# Editing a minibinder against a heme-degrading domain protein

The surface this binder covers joins the target's N-terminus, an exposed tryptophan and a proline-containing loop that leads into a helix, with charged residues scattered around them. The target is a heme-degrading domain-containing protein from Eubacteriales, and the binder is an 86-residue minibinder that meets it with two helices.

Target sequence: MYDEALLKELTELENTVRFDSFDFNDAYALGSALRAAGEKAPKPIAVRIVLDGMILYQSFLPGTDATNNNWMDKKQRTVQLTGTTSLRAAVERELYGAKAPWQHDEEHYAFCGGGFPLYVNGEFRGAAIISGLPHLKDHALLCETVKAYWESKKK

Starting binder: MSDKDILYQLENFHYEVEILLEEAFKIKFGPKEERQKLKNYTKRKFNQMQEKLPGIEKSDNEEIRKLFAVTYELFELAILILELND

Backbone model:
């Protein structure tokens, strides 16, 4: 259920999992980790890493198609507009209603899991995005993998 | 809307209602306020599915018809469980 407890959990995750540095090699490494995680998932996924408006990694496992690409575009637009996970955008809309025009525009914006903001040195720089599982599973797989990568870099 | 996009959205609703149904069973003897809150949320999601996917109970695609029928029944069951102890 989308409630204030979930909103608090998402906010804490987004504020915790932030990078001190993130370059082209990190985009390849994180994207590859997401693809590898998707190879073990029940359904194939598409993966995208965007930094500074550039797609630095994109992969489509066999069985994905243009539908997955369209959902990744929508998730990316939501993350870029809000600076939050695409799931948080859905939770905030449920709790507070659609206050702005973009929150009614489901042709261009996603209100579901599968997009994660990439903050580097305290600044919003991009997004990690997946599509292919039910959206709450997309969110869980994405967050788990991004968090594990972030932890690995702290060593 | 393509059949693949319809199935993708249906799978999302199906997964969510499975979670809602599990939660409904957990709180079926719980406080009325908690049961009503989950019931209202479940009804909103049920309405969203029907608004976003109109007429798919009559789809030519058997996979869509079957998944919709199952998902529809799970929404109804979750609501029924939350009403049993009202």
């Amino acid at each position: 259920m989308y409630d204030e407890a979930l909103l608090k959990e998402l906010t804490e995750l987004e504020n915790t999992v932030r990078f001190d540095s993130f370059d082209f090699n990190d985009a390849y490494a994180l994207g590859s980790a997401l693809r590898a995680a998707g190879e073990k998932a029940p359904k194939p996924i598409a993966v995208r890493i965007v930094l500074d408006g550039m797609i630095l990694y994109q992969s489509f496992l066999p069985g994905t198609d243009a539908t997955n690409n369209n959902w990744m575009d929508k998730k990316q637009r939501t993350v870029q507009l809000t600076g939050t996970t695409s799931l948080r955008a859905a939770v905030e809309r449920e709790l507070y209603g659609a206050k702005a025009p973009w929150q009614h525009d489901e042709e261009h914006y996603a209100f579901c899991g599968g997009g994660f903001p990439l903050y580097v040195n305290g600044e919003f720089r991009g997004a990690a995005i997946i599509s292919g599982l039910p959206h709450l599973k997309d969110h869980a797989l994405l967050c788990e993998t991004v968090k594990a990568y972030w932890e690995s870099k702290k060593k | 809307m393509s059949d693949k996009d319809i199935l993708y959205q249906l799978e999302n609703f199906h997964y969510e209602v499975e979670i809602l149904l599990e939660e409904a069973f957990k709180i079926k003897f719980g406080p009325k306020e908690e049961r009503q809150k989950l019931k209202n949320y479940t009804k909103r999601k049920f309405n969203q599915m029907q608004e976003k996917l109109p007429g798919i109970e009559k789809s030519d695609n058997e996979e869509i018809r079957k998944l919709f029928a199952v998902t529809y029944e799970l929404f109804e069951l979750a609501i029924l469980i939350l009403e049993l102890n009202d």

All structures and binding outcomes here are computer predictions, not measurements. Each variant is made from the running best, initially the starting binder, and compared with it.

## S2A

Does S2A, in a loop at the binder's N-terminus, make a difference?

Result: Predicted binding is essentially unchanged, and the edit is not kept. Serine only grazes target T67 and alanine makes no lasting contact, so little seems to be at stake.

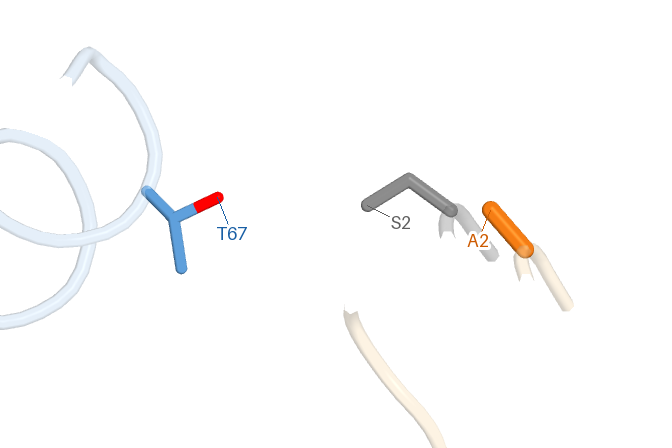
S2A near target T67, with the old side chain gray, the new one orange and target residues blue. Dashes in these pictures mark polar contacts in a single prediction; the text goes by what most predictions agree on, which may be fewer bonds.

## Q9F and L38F

What happens with a new phenylalanine on each helix, Q9F and L38F?

Result: This variant is predicted to bind much more weakly and is dropped. Binder Q9 brushes target W71, and binder L38 rests against target M1. The variant has no reliable placement, and the edits' effects cannot be separated.

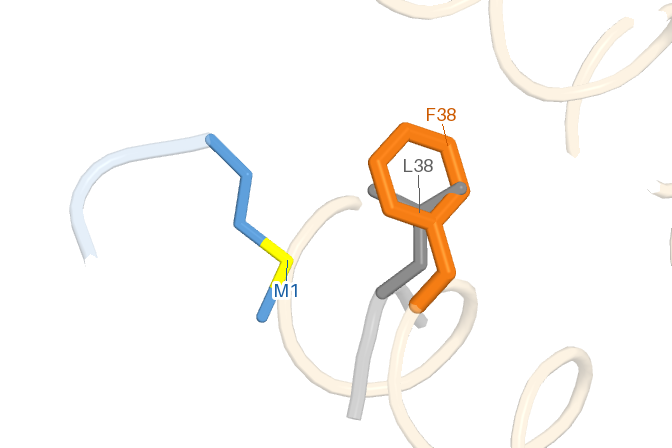
L38F beside target M1.

## N12M

How does N12M fare on helix 1?

Result: Predicted binding is reduced, so asparagine stays. It sits against target P134 and H135 and hydrogen-bonds to the H135 backbone. Methionine cannot replace that bond, a plausible cost, though its own placement is uncertain.

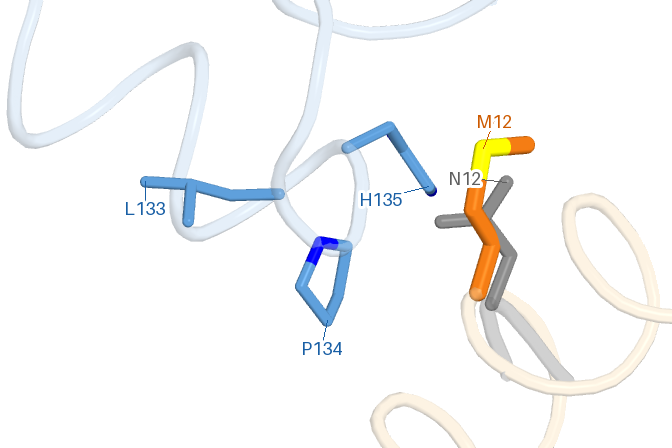
N12M beside target L133, P134 and H135.

## E11L

What if E11L replaces a charge on helix 1 with a hydrophobic side chain?

Result: The variant is expected to be a much weaker binder and is discarded. Binder E11 forms a salt bridge with target K43, which leucine cannot do. No dependable bound structure emerges.

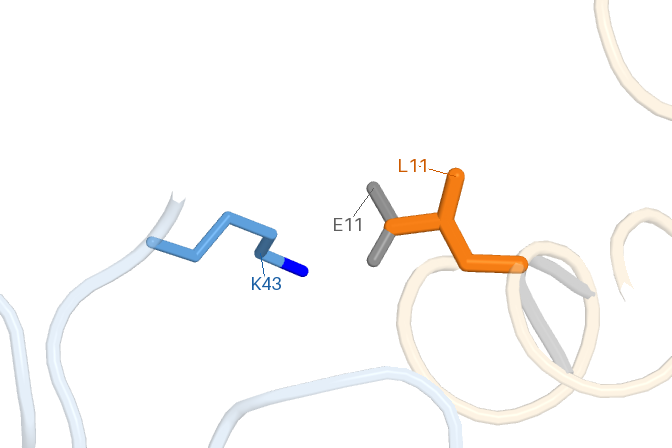
E11L near target K43, with the variant overlaid on the earlier design's pose.

## E11N

What about E11N, which is polar but neutral?

Result: It is predicted to bind more weakly, and glutamate remains. The bound arrangement is again unclear, but the outcome suggests that polarity alone cannot replace a negative charge opposite target K43.

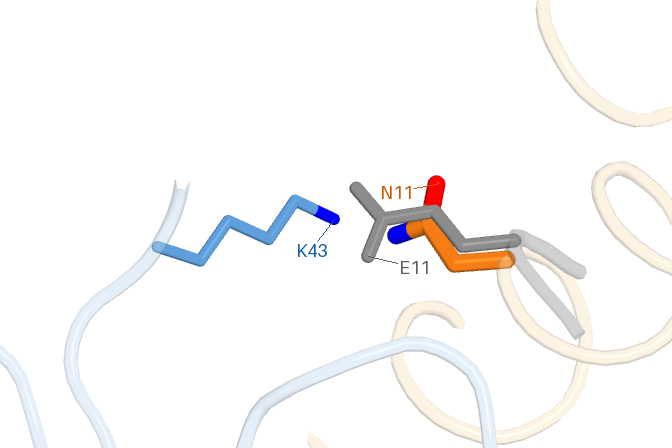
E11N near target K43.

## E11D and N12I

How do the neighboring edits E11D and N12I behave together?

Result: Predicted binding falls sharply, and neither is kept. Aspartate shortens the acid facing target K43, while isoleucine removes the amide that bonds to target H135. The variant cannot be placed reliably, and either edit could be responsible.

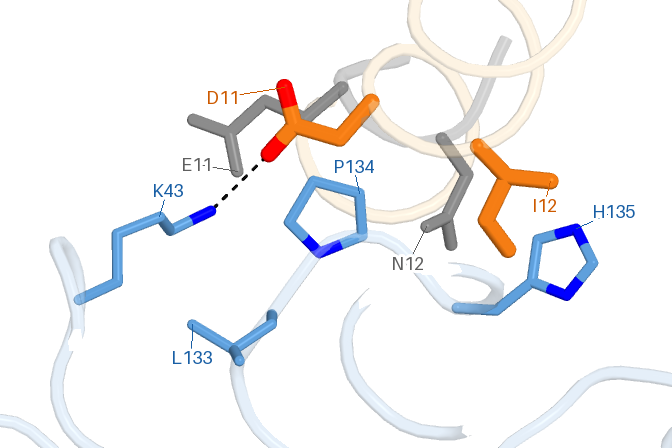
E11D and N12I with target K43, L133, P134 and H135.

## Y41F

What does removing a hydroxyl from helix 2 with Y41F do?

Result: Predicted binding is greatly improved, making this the running best. Both rings lie against target M1, Y2 and E94. Elsewhere, binder E16 gains hydrogen bonds to target Y2 and H135 and contact with target L136. The hydroxyl may be awkward to bury here, so its removal could let both helices settle better.

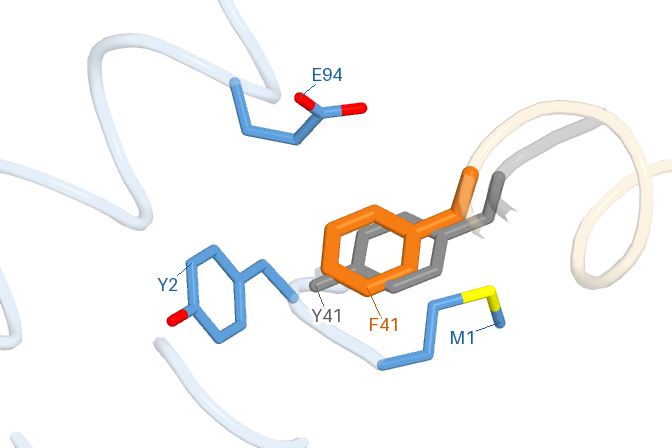
Y41F among target M1, Y2 and E94.

## L20E and F41N

What follows when L20E and F41N make two hydrophobic positions polar?

Result: Much weaker binding is predicted, and the pair is rejected. Binder L20 only skims target M1, whereas binder F41 contacts target M1, Y2 and E94. Losing the ring is a plausible cause, but the edits are untested separately and the pose is uncertain.

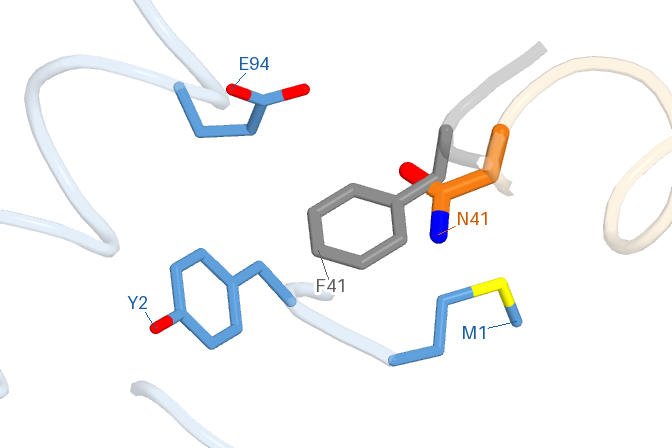
F41N with target M1, Y2 and E94.

## K4S

How does K4S, early in helix 1, affect the interface?

Result: The variant is predicted to bind more tightly and becomes the running best. Lysine's salt bridge to target D65 gives way to serine hydrogen bonds with target D65 and T67, and binder Y8 gains contact with that threonine. A short polar side chain may allow a closer fit.

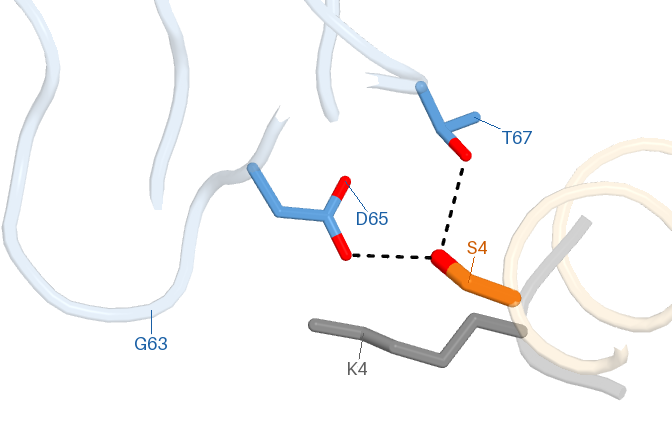
K4S beside target G63, D65 and T67.

## E11D

What does E11D do alone?

Result: Predicted binding stays about level, so glutamate is retained. Aspartate preserves the salt bridge to target K43, suggesting that charge matters more than length. This casts suspicion on N12I in the earlier pair, although the running best has since changed.

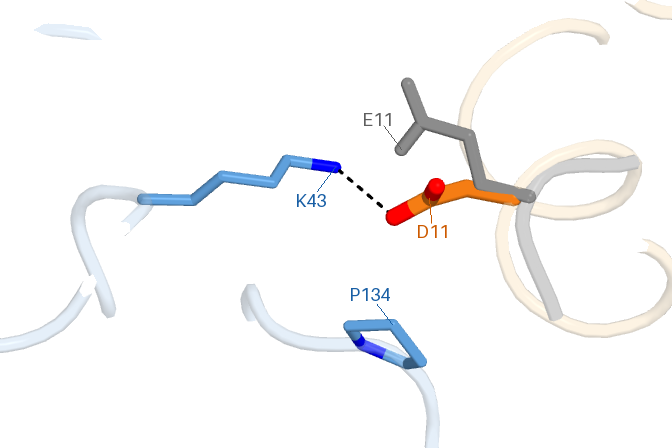
E11D with target K43 and P134.

## F41Y and K45H

What happens when F41Y restores the hydroxyl and K45H changes the next helical turn?

Result: Predicted binding is greatly reduced, and both edits are dropped. Tyrosine still touches target M1 and E94, but target Y2 loses its contacts with binder positions 41 and 45 and its hydrogen bond to binder E16. This fits the earlier preference for phenylalanine, though K45H may contribute.

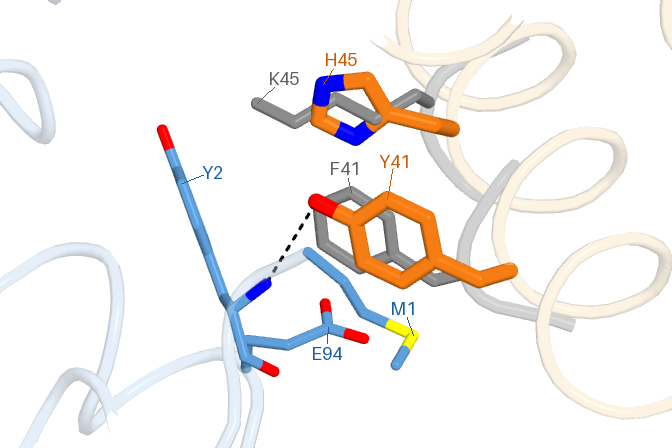
F41Y and K45H with target M1, Y2 and E94.

## Y15E and F25L

How does helix 1 respond to replacing two aromatics through Y15E and F25L?

Result: This variant is expected to be a stronger binder, and both edits join the running best. Like tyrosine, binder E15 touches target P134 and L136. It adds hydrogen bonds to the backbone of target H135, L136 and K137, plus a salt bridge to K137. These residues begin a helix, where free backbone NH groups suit a carboxylate.

Binder Y8 also gains a hydrogen bond to target K75 but loses contact with target G132, and binder D5 leaves target T67. Position 25 has no steady target contact before or after, so Y15E is the likelier contributor, though it is not tested alone.

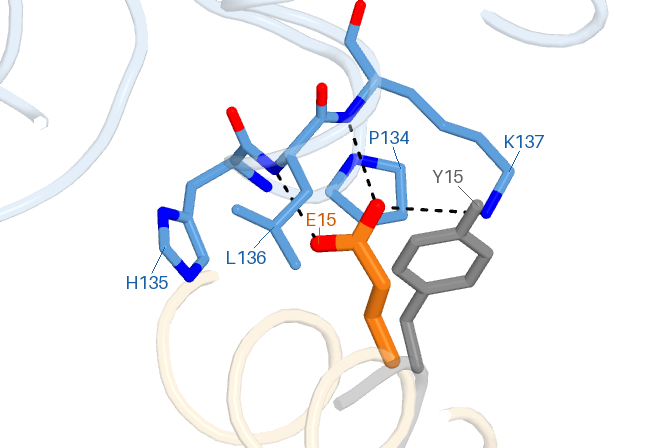
Y15E beside target P134, H135, L136 and K137.

## F41W

What does the larger ring of F41W bring?

Result: The variant is predicted to bind more weakly and is set aside. Tryptophan keeps the contacts with target M1, Y2 and E94, and binder R44 gains packing against E94. However, binder E23 loses its hydrogen bond to target M1, while binder L38 and K45 lose contact with M1 and Y2, respectively. The extra bulk may displace its neighbors.

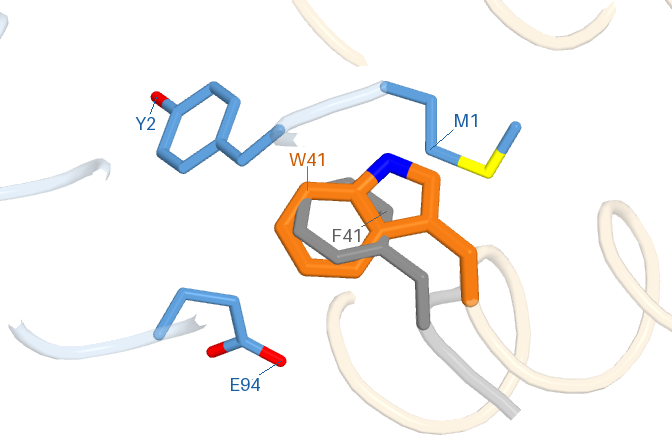
F41W among target M1, Y2 and E94.

## F41I

How does a branched aliphatic side chain compare, as in F41I?

Result: Predicted binding drops steeply, so phenylalanine stays. Of the ring's partners, isoleucine reaches only target M1, and faintly. Binder E16 and K45 lose packing against target Y2, and binder E23 loses its bond to M1. Hydrophobicity alone appears insufficient.

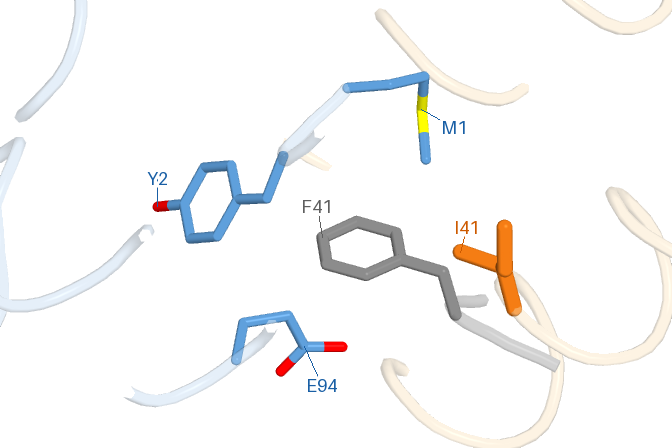
F41I with target M1, Y2 and E94.

## Y8I

What does isoleucine do on helix 1, as Y8I?

Result: There is little change in predicted binding, and tyrosine is retained. Isoleucine keeps contact with target T67 and W71 but gives up hydrogen bonds to target K75 and S131. New packing of binder S4 and D5 against target T67 may compensate.

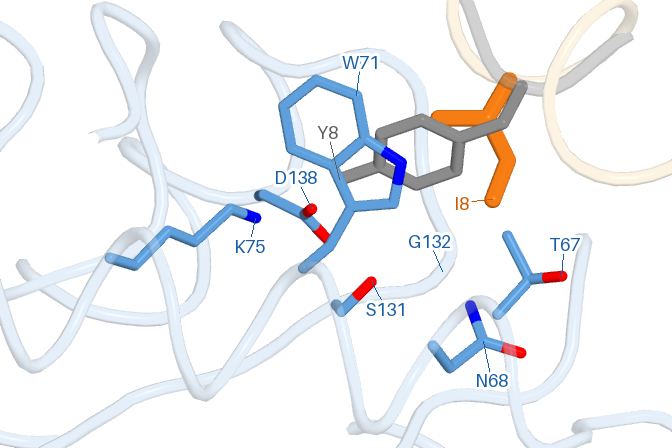
Y8I with nearby target residues, including T67, W71, K75 and S131.

## N12F

What if N12F puts a ring opposite the target's loop?

Result: A much weaker binder is expected, and the edit is discarded. Phenylalanine touches target W71, C112, P134 and H135, and binder Y8 regains target G132, but the hydrogen bond to the H135 backbone disappears. As with N12M, a small polar group seems more valuable than added hydrophobic surface.

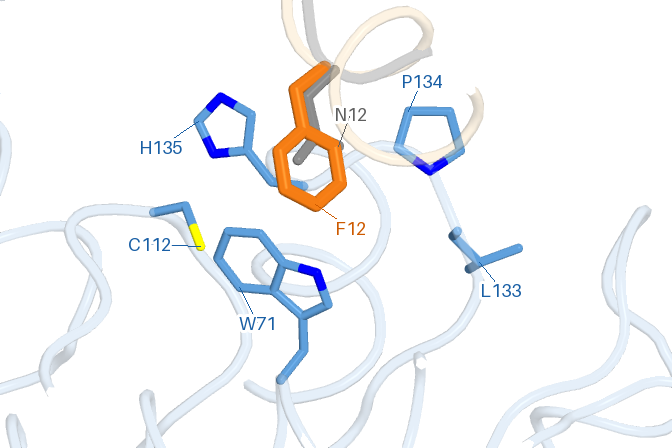
N12F among target W71, C112, L133, P134 and H135.

## Y8L and F41S

What comes of replacing a ring on each helix with Y8L and F41S?

Result: Predicted binding is far weaker, leaving the running best in place. Leucine cannot make tyrosine's hydrogen bonds to target K75 and S131, and serine offers little surface to target M1 and Y2. Earlier variants point toward F41S, but paired edits and an unreliable pose leave that unproven.

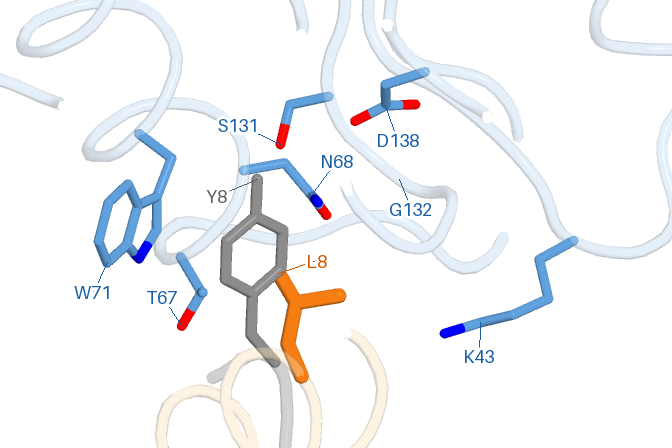
Y8L overlaid on the earlier design's pose, near target residues including T67, W71 and S131.

## What this target wants from a binder

The best design overall carries K4S, Y15E, F25L and Y41F. It is predicted to bind much more tightly than the start, with a confidently modelled interface.

Final binder: MSDSDILYQLENFHEEVEILLEEALKIKFGPKEERQKLKNFTKRKFNQMQEKLPGIEKSDNEEIRKLFAVTYELFELAILILELND

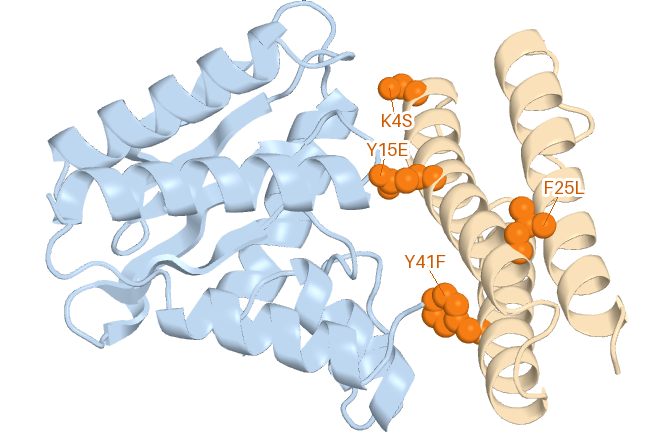
The final complex, with the target pale blue, the binder pale orange and side chains that differ from the start as orange spheres.

On binder helix 2, the predictions favor phenylalanine at position 41, against target M1, Y2 and E94, with binder E16, E23, L38 and K45 also holding the target's N-terminus.

On helix 1, they favor serine at 4 for target D65 and T67, an acid of either length at 11 for target K43, and asparagine at 12 for the backbone of target H135. Glutamate at 15 probably helps by capping a target helix. Position 8 accepts tyrosine or isoleucine against target W71.

The predictions argue against neutralizing position 11, making position 12 hydrophobic, or giving position 41 a hydroxyl, a larger ring or no ring at all.